User: The target is phosphoglycolate phosphatase from Alphaproteobacteria, and the design is an 84-residue helical minibinder.

Target sequence: MRAILRAVLFDLDGTLIHSLPDLVAAVNRMLAAEGRPALESEAIKAMVGDGADALVSRAFAASGGLPGPEVGPYLDRFMADYEPRSAETTRPWPGVVETLEELRRRGLALAVCTNKPRAATHEVLGALGLAEYFHVVVASDDAPAIKPDPAHVRVILERLGVSADAAVMVGDSINDILSARRAGVRSVALSFGYAHGPVEALGADRVIHRFDQLPDALADLYP

Starting binder: MKFKSSSKEEREKLKAILIFEMVYTFKQMARLIDMIEEVKKKSDDDDDDDDDDDNEEELVLLVRYLSALMFILKQQIKVWDQLQ

In silico complex, binder last:
């Protein structure tokens, strides 16, 4: 007997939302506060996806090194600055809202699976009117380890009461594909996200090039 | 592709942008190498046959992605050489 699709899990940055401009602005405000030159948007894009401490650490490493002995204070200041401004230019990718509504109409449970910190995750989802679609939100501080560790995916499956073979992970990076694979969950990769490298090399079960193609890709995986 | 018609100033600006991109391509490759080593360590410590098959498939995925990034770096190096 083949499994029936019951849940769809989504990465946030680069998957549901185009958040890079607000992240770039926040990184460059952080660097400017330390007297450092701005980094290019493409350089910062490559730093996104491994959690906020990695973003802050990498940004300083690219611009003269960490100014003090610990990243923590700089991370705290970065997050305090970024959170209230996280939706200034950030918008859902085209087709996201319509697709989430369609999947909800089909009775699918929807979840967020992100390496973004909890406070910023809920702030941006609330500000964009997206929070109401998601049955479960697992941010970086909601599970024992961040993606590509399967912990985020496993927490979502447990909370939803859904088996791995009845869920699909949708994401734009190797972190998403590996975390899903390690949890036994099929995956769909997006070509328009923040991945560094060709989307076809990520090893997802399907690739889509517009978000509104997701319902058809899910039907192909669960005929 | 050659940039022989480009001014020296334009070439130096493009070099500066390109070096940041090459550094981040290289750092992502280094991260994938670390992931490959971690998966190999788990395979050595695990005696479950199902986990061994899953680990082998993951290694193939990681090596394919690493190879794709190596190709990108090689193209970046070619562009760098043309900007001399």
């Amino acid at each position: 007997m083949r499994a029936i699709l019951r849940a769809v899990l989504f990465d946030l940055d680069g998957t549901l939302i185009h958040s890079l401009p607000d992240l770039v602005a926040a990184v460059n405000r952080m660097l400017a506060a330390e007297g450092r030159p701005a980094l290019e948007s493409e350089a910062i894009k490559a730093m996104v996806g491994d959690g906020a401490d990695a973003l802050v650490s990498r940004a300083f490493a690219a611009s003269g090194g960490l100014p003090g002995p610990e990243v923590g204070p700089y991370l705290d200041r970065f997050m305090a600055d970024y959170e209230p401004r996280s939706a200034e230019t950030t918008r859902p990718w085209p087709g996201v809202v319509e697709t989430l509504e369609e999947l909800r109409r089909r009775g699918l449970a929807l979840a967020v699976c992100t390496n973004k910190p909890r406070a910023a995750t809920h702030e941006v989802l609330g500000a964009l009117g997206l929070a109401e679609y998601f049955h479960v939100v697992v941010a970086s501080d909601d599970a024992p380890a961040i993606k590509p560790d399967p912990a985020h995916v496993r927490v979502i499956l447990e909370r939803l009461g859904v088996s791995a073979d009845a869920a699909v992970m949708v994401g734009d990076s190797i972190n998403d594909i590996l975390s899903a694979r390690r949890a036994g969950v099929r995956s769909v990769a997006l070509s328009f996200g923040y991945a560094h490298g060709p989307v076809e090399a990520l090893g997802a079960d399907r690739v889509i090039h517009r978000f509104d193609q997701l319902p058809d890709a899910l039907a192909d995986l669960y005929p | 592709m050659k940039f022989k018609s480009s001014s020296k100033e334009e070439r130096e600006k493009l070099k500066a942008i390109l070096i940041f991109e090459m550094v981040y391509t290289f750092k992502q490759m280094a991260r994938l190498i670390d992931m490959i080593e971690e998966v190999k360590k788990k395979s050595d410590d695990d005696d479950d046959d199902d986990d061994d098959d899953d680990n082998e498939e993951e290694l193939v995925l990681l090596v394919r992605y690493l190879s794709a990034l190596m190709f990108i770096l090689k193209q970046q190096i070619k562009v760098w050489d043309q900007l001399q």

Where is the site?

Reply: It spans the target's Leu39–Asp50, Arg58–Ala62, Pro148, Ile174–Arg182 and His196–Gly203, mixing greasy patches with charges. All structures and outcomes here are computed, with no experimental test. Each mutant builds on the incumbent, the best design so far, and only a winner's replacements carry forward.

User: In the binder's first helix, Thr25 hydrogen-bonds to target His196. In its second, Glu57 pairs with target Arg181, and Leu69 grazes His196. Which way does Thr25Asn + Glu57Trp + Leu69Gln push binding?

Reply: Sharply downward, in the prediction, with no reliable pose. Tryptophan cannot form a salt bridge, a plausible but unisolated cause.

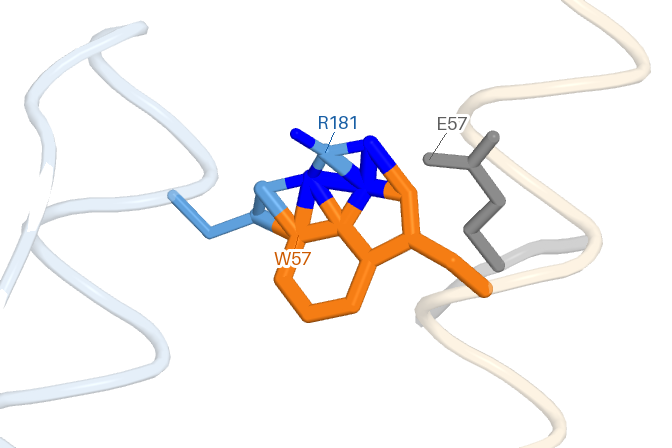
Glu57Trp near target Arg181, with the old side chain gray, the new one orange and target residues blue. In every panel, a dashed line is a polar contact in that particular model; only those that persist from model to model count as bonds in the text.

User: Binder Arg31 pairs with target Asp50 and hydrogen-bonds to Asn175. Quick check on Thr25Val + Arg31Lys: gain, loss or wash?

Reply: A predicted loss, with uncertain placement. Valine lacks threonine's hydroxyl, and lysine may not reach both of arginine's partners.

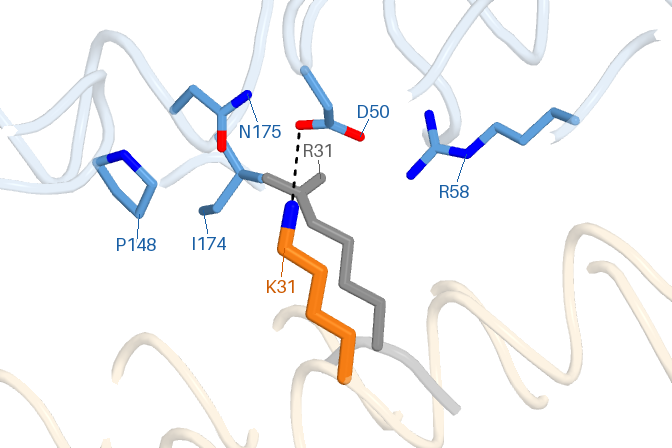
Arg31Lys near target Asp50 and Asn175.

User: In the second helix, Leu62 brushes target Leu178, while Tyr65 rests on target Ile174, Ala201 and Leu202 and hydrogen-bonds to the His196 backbone. Which binds more tightly, Leu62Phe + Tyr65Met or the incumbent?

Reply: The incumbent, by a wide computed margin. The mutant finds no convincing pose, perhaps because methionine lacks tyrosine's ring and hydroxyl, or because phenylalanine crowds its neighbors.

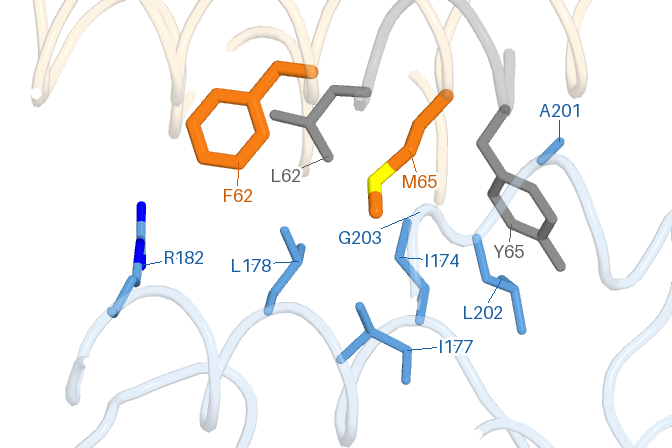
Tyr65Met and Leu62Phe near target Ile174, Leu178 and Leu202.

User: Where does Thr25Asn + Arg31Lys, at the binder's contacts with target His196, Asp50 and Asn175, send binding?

Reply: Downward in the model, again without a dependable pose. Keeping position 25 polar brings no rescue, which casts suspicion on lysine without proving it responsible.

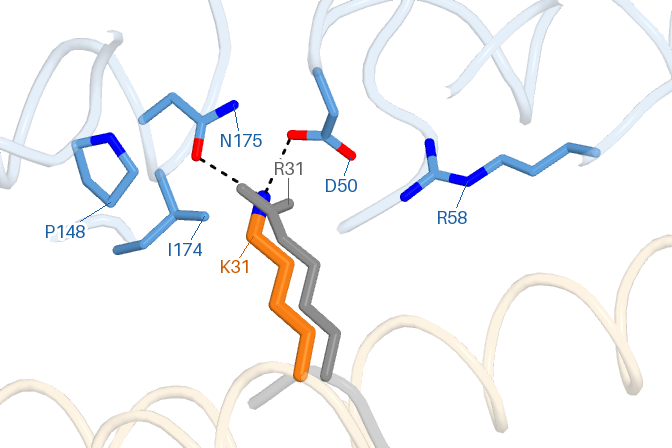
Arg31Lys beside target Asp50 and Asn175.

User: Ile72, in the second helix, lies against target Gly197 and Pro198. Is Ile72Gln a gain, loss or wash?

Reply: A predicted gain, giving a new incumbent. Gln72 only skims the target's His196–Pro198, and binder Thr25 loses its hydrogen bond, so the contacts don't explain it. A polar side chain may simply suit this loop.

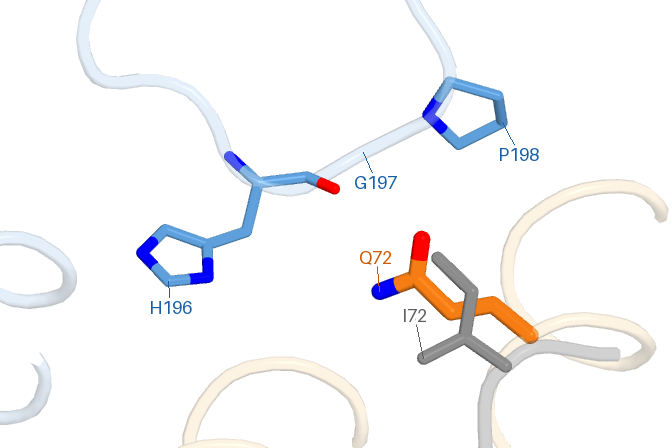
Ile72Gln near target His196, Gly197 and Pro198.

User: Binder Gln28 and Glu37 have no lasting target contacts, and Leu61 lightly touches several target residues, including Ile174, Arg181 and Leu202. How does Gln28Glu + Glu37Asn + Leu61Ala compare with the incumbent?

Reply: Their predicted binding looks equivalent, so the incumbent stays. Glu28 grazes target Ile174, Asn37 stays clear, and Ala61 only brushes Arg181. Leucine's light contacts apparently contribute little.

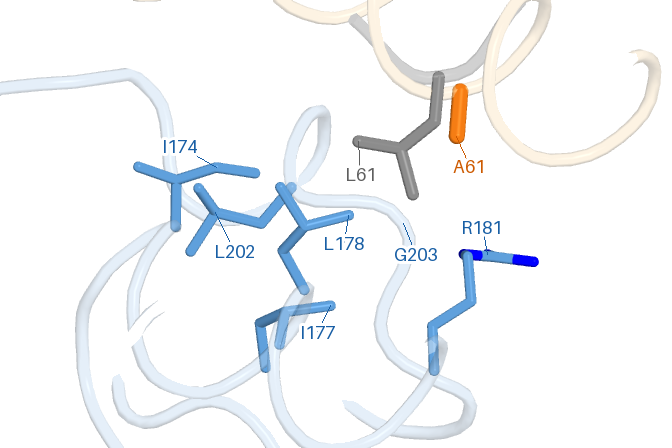
Leu61Ala near target Ile174, Arg181 and Leu202.

User: In the first helix, Glu21 sits near the target's like-charged Glu42, while Lys27 and Gln28 lack steady partners. In which direction does Glu21Ile + Lys27Glu + Gln28Glu move binding?

Reply: Upward, as modelled, and all three carry forward. Ile21 skims target Glu42 and Ala46, Glu27 pairs with target Arg58, and Glu28 lands near the like-charged Asp50. Binder Tyr24 leaves target His196 for Met47 and Arg58, hydrogen-bonding to the latter's backbone. Relieved repulsion and the new salt bridge probably help, though neither is isolated.

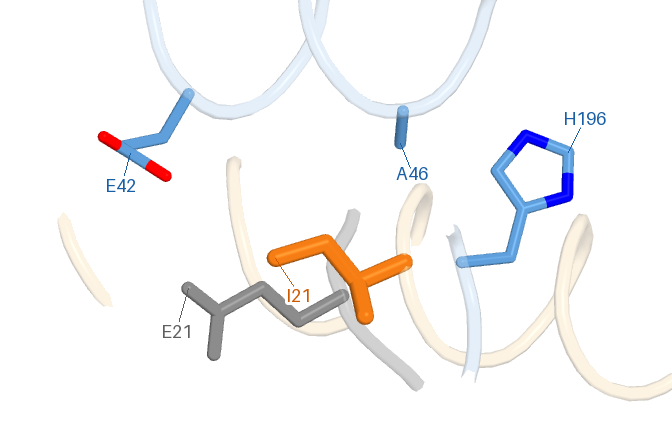
Glu21Ile near target Glu42 and Ala46.

User: Binder Ile21 now skims target Glu42, binder Glu58 lies on target Leu178 and pairs with Arg182, and binder Ala68 meets Pro198. Gain, loss or wash for Ile21Tyr + Glu58Asp + Ala68Leu?

Reply: A large predicted loss, with no settled pose. Aspartate may fall short of Arg182, or the larger side chains may not fit.

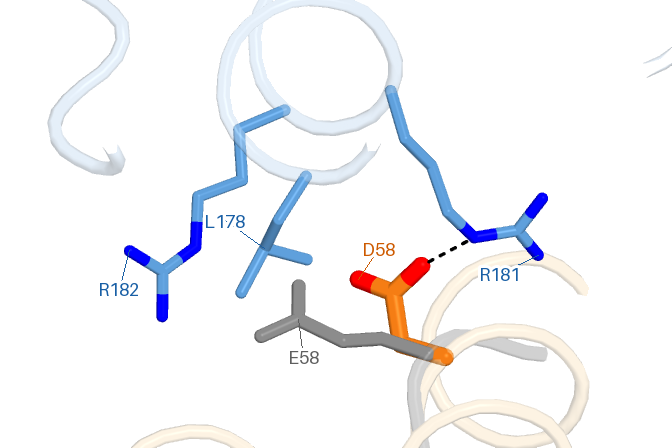
Glu58Asp near target Leu178 and Arg182.

User: Binder Tyr24 rests on target Met47 and Arg58, Arg31 holds Asp50 and Asn175, and Gln72 now hydrogen-bonds to the His196 backbone. Which is tighter, Tyr24Leu + Arg31Lys + Gln72Asn or the incumbent?

Reply: The incumbent is predicted to be much tighter, and the mutant's placement is unreliable. Each replacement shortens a hydrogen-bonding side chain, so any could be responsible.

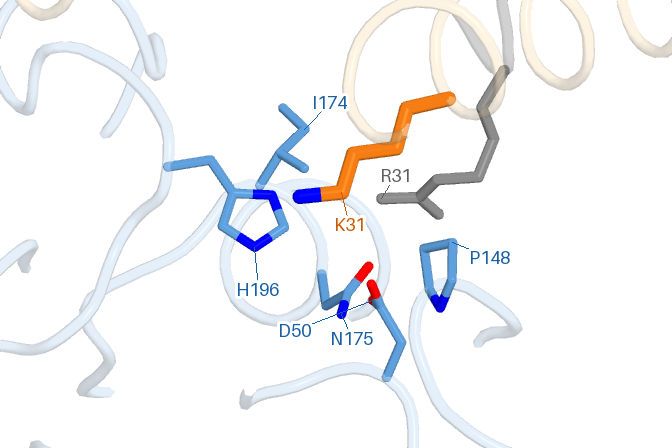
Arg31Lys near target Asp50 and Asn175, with the mutant overlaid on the earlier design's pose.

User: Binder Ile17, in the first helix, leans on target Glu40, Glu57 pairs with Arg181, and Leu69 grazes Gly197 and Pro198. Where does Ile17Met + Glu57His + Leu69Phe take binding?

Reply: Steeply downward in the model, without a trustworthy pose. Removing the acid facing Arg181 again accompanies a drop, though again alongside other changes.

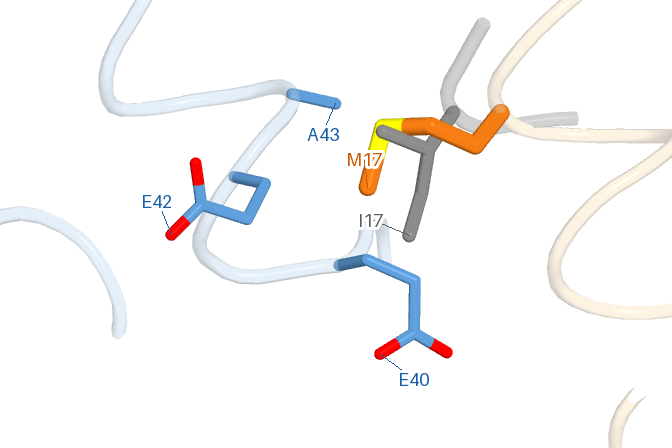
Ile17Met near target Glu40, Glu42 and Ala43.

User: In the first helix, Phe20 covers target Ala43 and Ala62, and Glu27 pairs with target Arg58. Together with the replacement of loop-grazing Leu69, is Phe20Asn + Glu27Ile + Leu69Lys a gain, loss or wash?

Reply: A large computed loss. Asn20 hardly reaches the alanines and Ile27 has no partner. Lys69 hydrogen-bonds to the target's His196 backbone, but binder Tyr24 and Tyr65 lose their bonds to target backbone. Lost greasy cover and charge pairing likely outweigh the new bond.

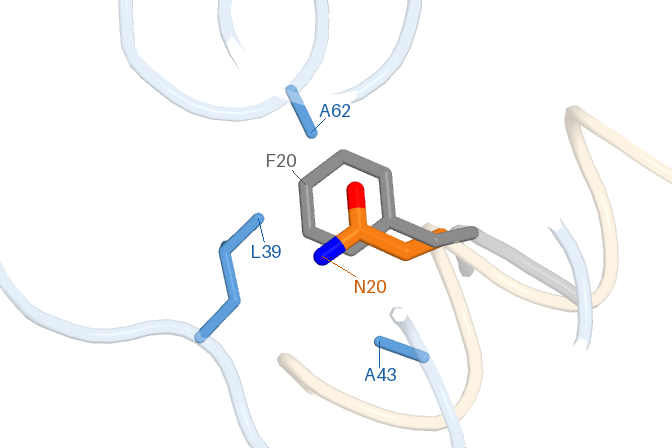
Phe20Asn near target Leu39, Ala43 and Ala62.

User: Take binder Tyr24, on target Met47 and Arg58, by itself. Does Tyr24His or the incumbent bind more tightly?

Reply: Neither; the predictions are about level, and tyrosine stays. His24 settles against target Ala46 and His196 and hydrogen-bonds to the Ala46 backbone, seemingly an even trade.

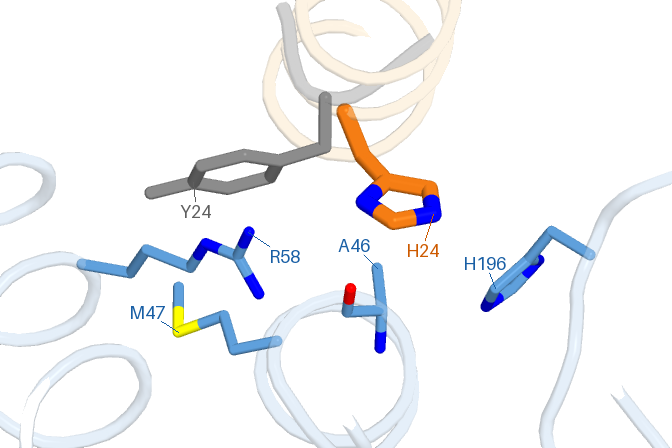
Tyr24His among target Ala46, Met47, Arg58 and His196.

User: Binder Arg31 engages target Asp50 and Asn175, and Tyr65 fills the Ile174, Ala201 and Leu202 patch, now hydrogen-bonding to the Gly197 backbone. Which way does Arg31Gln + Tyr65Met push binding?

Reply: Far downward, by prediction, leaving the pose in doubt. Losing arginine's charge and tyrosine's ring and hydroxyl probably weakens separate anchors at once.

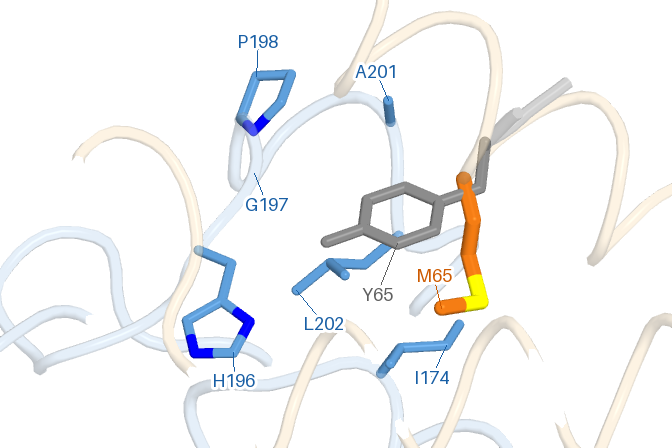
Tyr65Met near target Ile174, Gly197 and Leu202, with the mutant overlaid on the earlier design's pose.

User: In the first helix, Phe20 covers target Ala43 and Ala62, and Met35 touches Leu178. Phe20Ile + Met35Trp: gain, loss or wash?

Reply: A modelled gain, and this becomes the incumbent. Ile20 keeps both alanines, while Trp35 spreads across target Pro148, Ile174 and Leu178. Binder Glu28 no longer crowds target Asp50, though Arg31 nears the target's positive Arg58 and Tyr24 loses its backbone bond. Broader hydrophobic burial is the likeliest explanation, but the replacements come together.

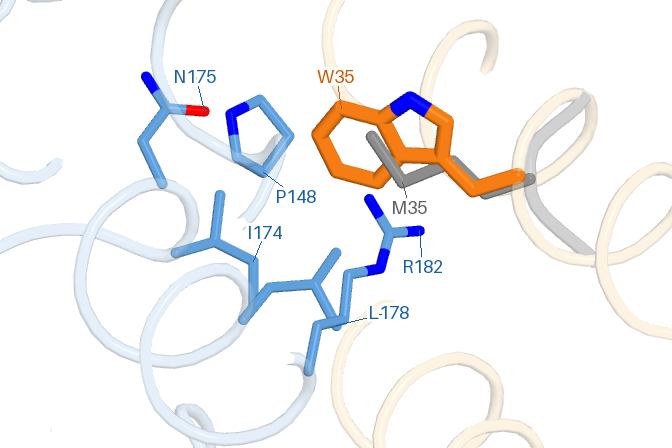
Met35Trp near target Pro148, Ile174 and Leu178.

User: Binder Tyr24 still lies on target Met47 and Arg58, and Val60, in the second helix, has no steady partner. Which binds more tightly, Tyr24His + Val60Gln or the incumbent?

Reply: They look equivalent in the prediction, so neither replacement is kept. His24 rests on target Ala46, Gln60 stays out of contact, and binder Glu28 again approaches target Asp50. Position 24 appears to accept either ring.

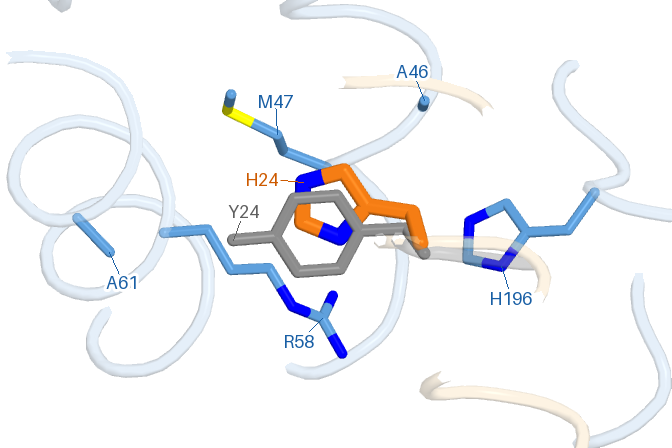
Tyr24His near target Ala46, Met47 and Arg58.

User: Which design is best overall?

Reply: The one carrying Phe20Ile + Glu21Ile + Lys27Glu + Gln28Glu + Met35Trp + Ile72Gln, predicted to bind far better than the start, with a confidently modelled interface.

Final binder: MKFKSSSKEEREKLKAILIIIMVYTFEEMARLIDWIEEVKKKSDDDDDDDDDDDNEEELVLLVRYLSALMFQLKQQIKVWDQLQ

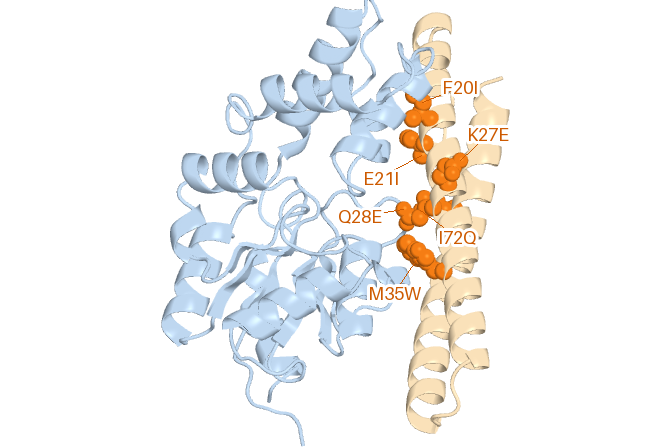
The final complex, with the target pale blue, the binder pale orange and side chains differing from the start as orange spheres.

User: What does this target want from a binder?

Reply: The predictions favor hydrophobic cover flanked by matched charges. On the binder's first helix, that means a greasy residue at 20 over target Ala43 and Ala62, tyrosine or histidine at 24, arginine at 31 for Asp50 and Asn175, and tryptophan at 35 over Pro148, Ile174 and Leu178. Binder Lys13 and Ile17 also meet target Glu40.

On the second helix, they favor glutamates at 57 and 58 for target Arg181 and Arg182, tyrosine at 65 against Ile174, Ala201 and Leu202, a small residue at 68 beside Pro198, and glutamine at 72 for the His196 backbone.

They disfavor an acid facing target Glu42, a small polar residue at binder position 20, and shortening or neutralizing the salt-bridging side chains. Most of these preferences are inferred from combined replacements; only Ile72Gln and Tyr24His appear alone.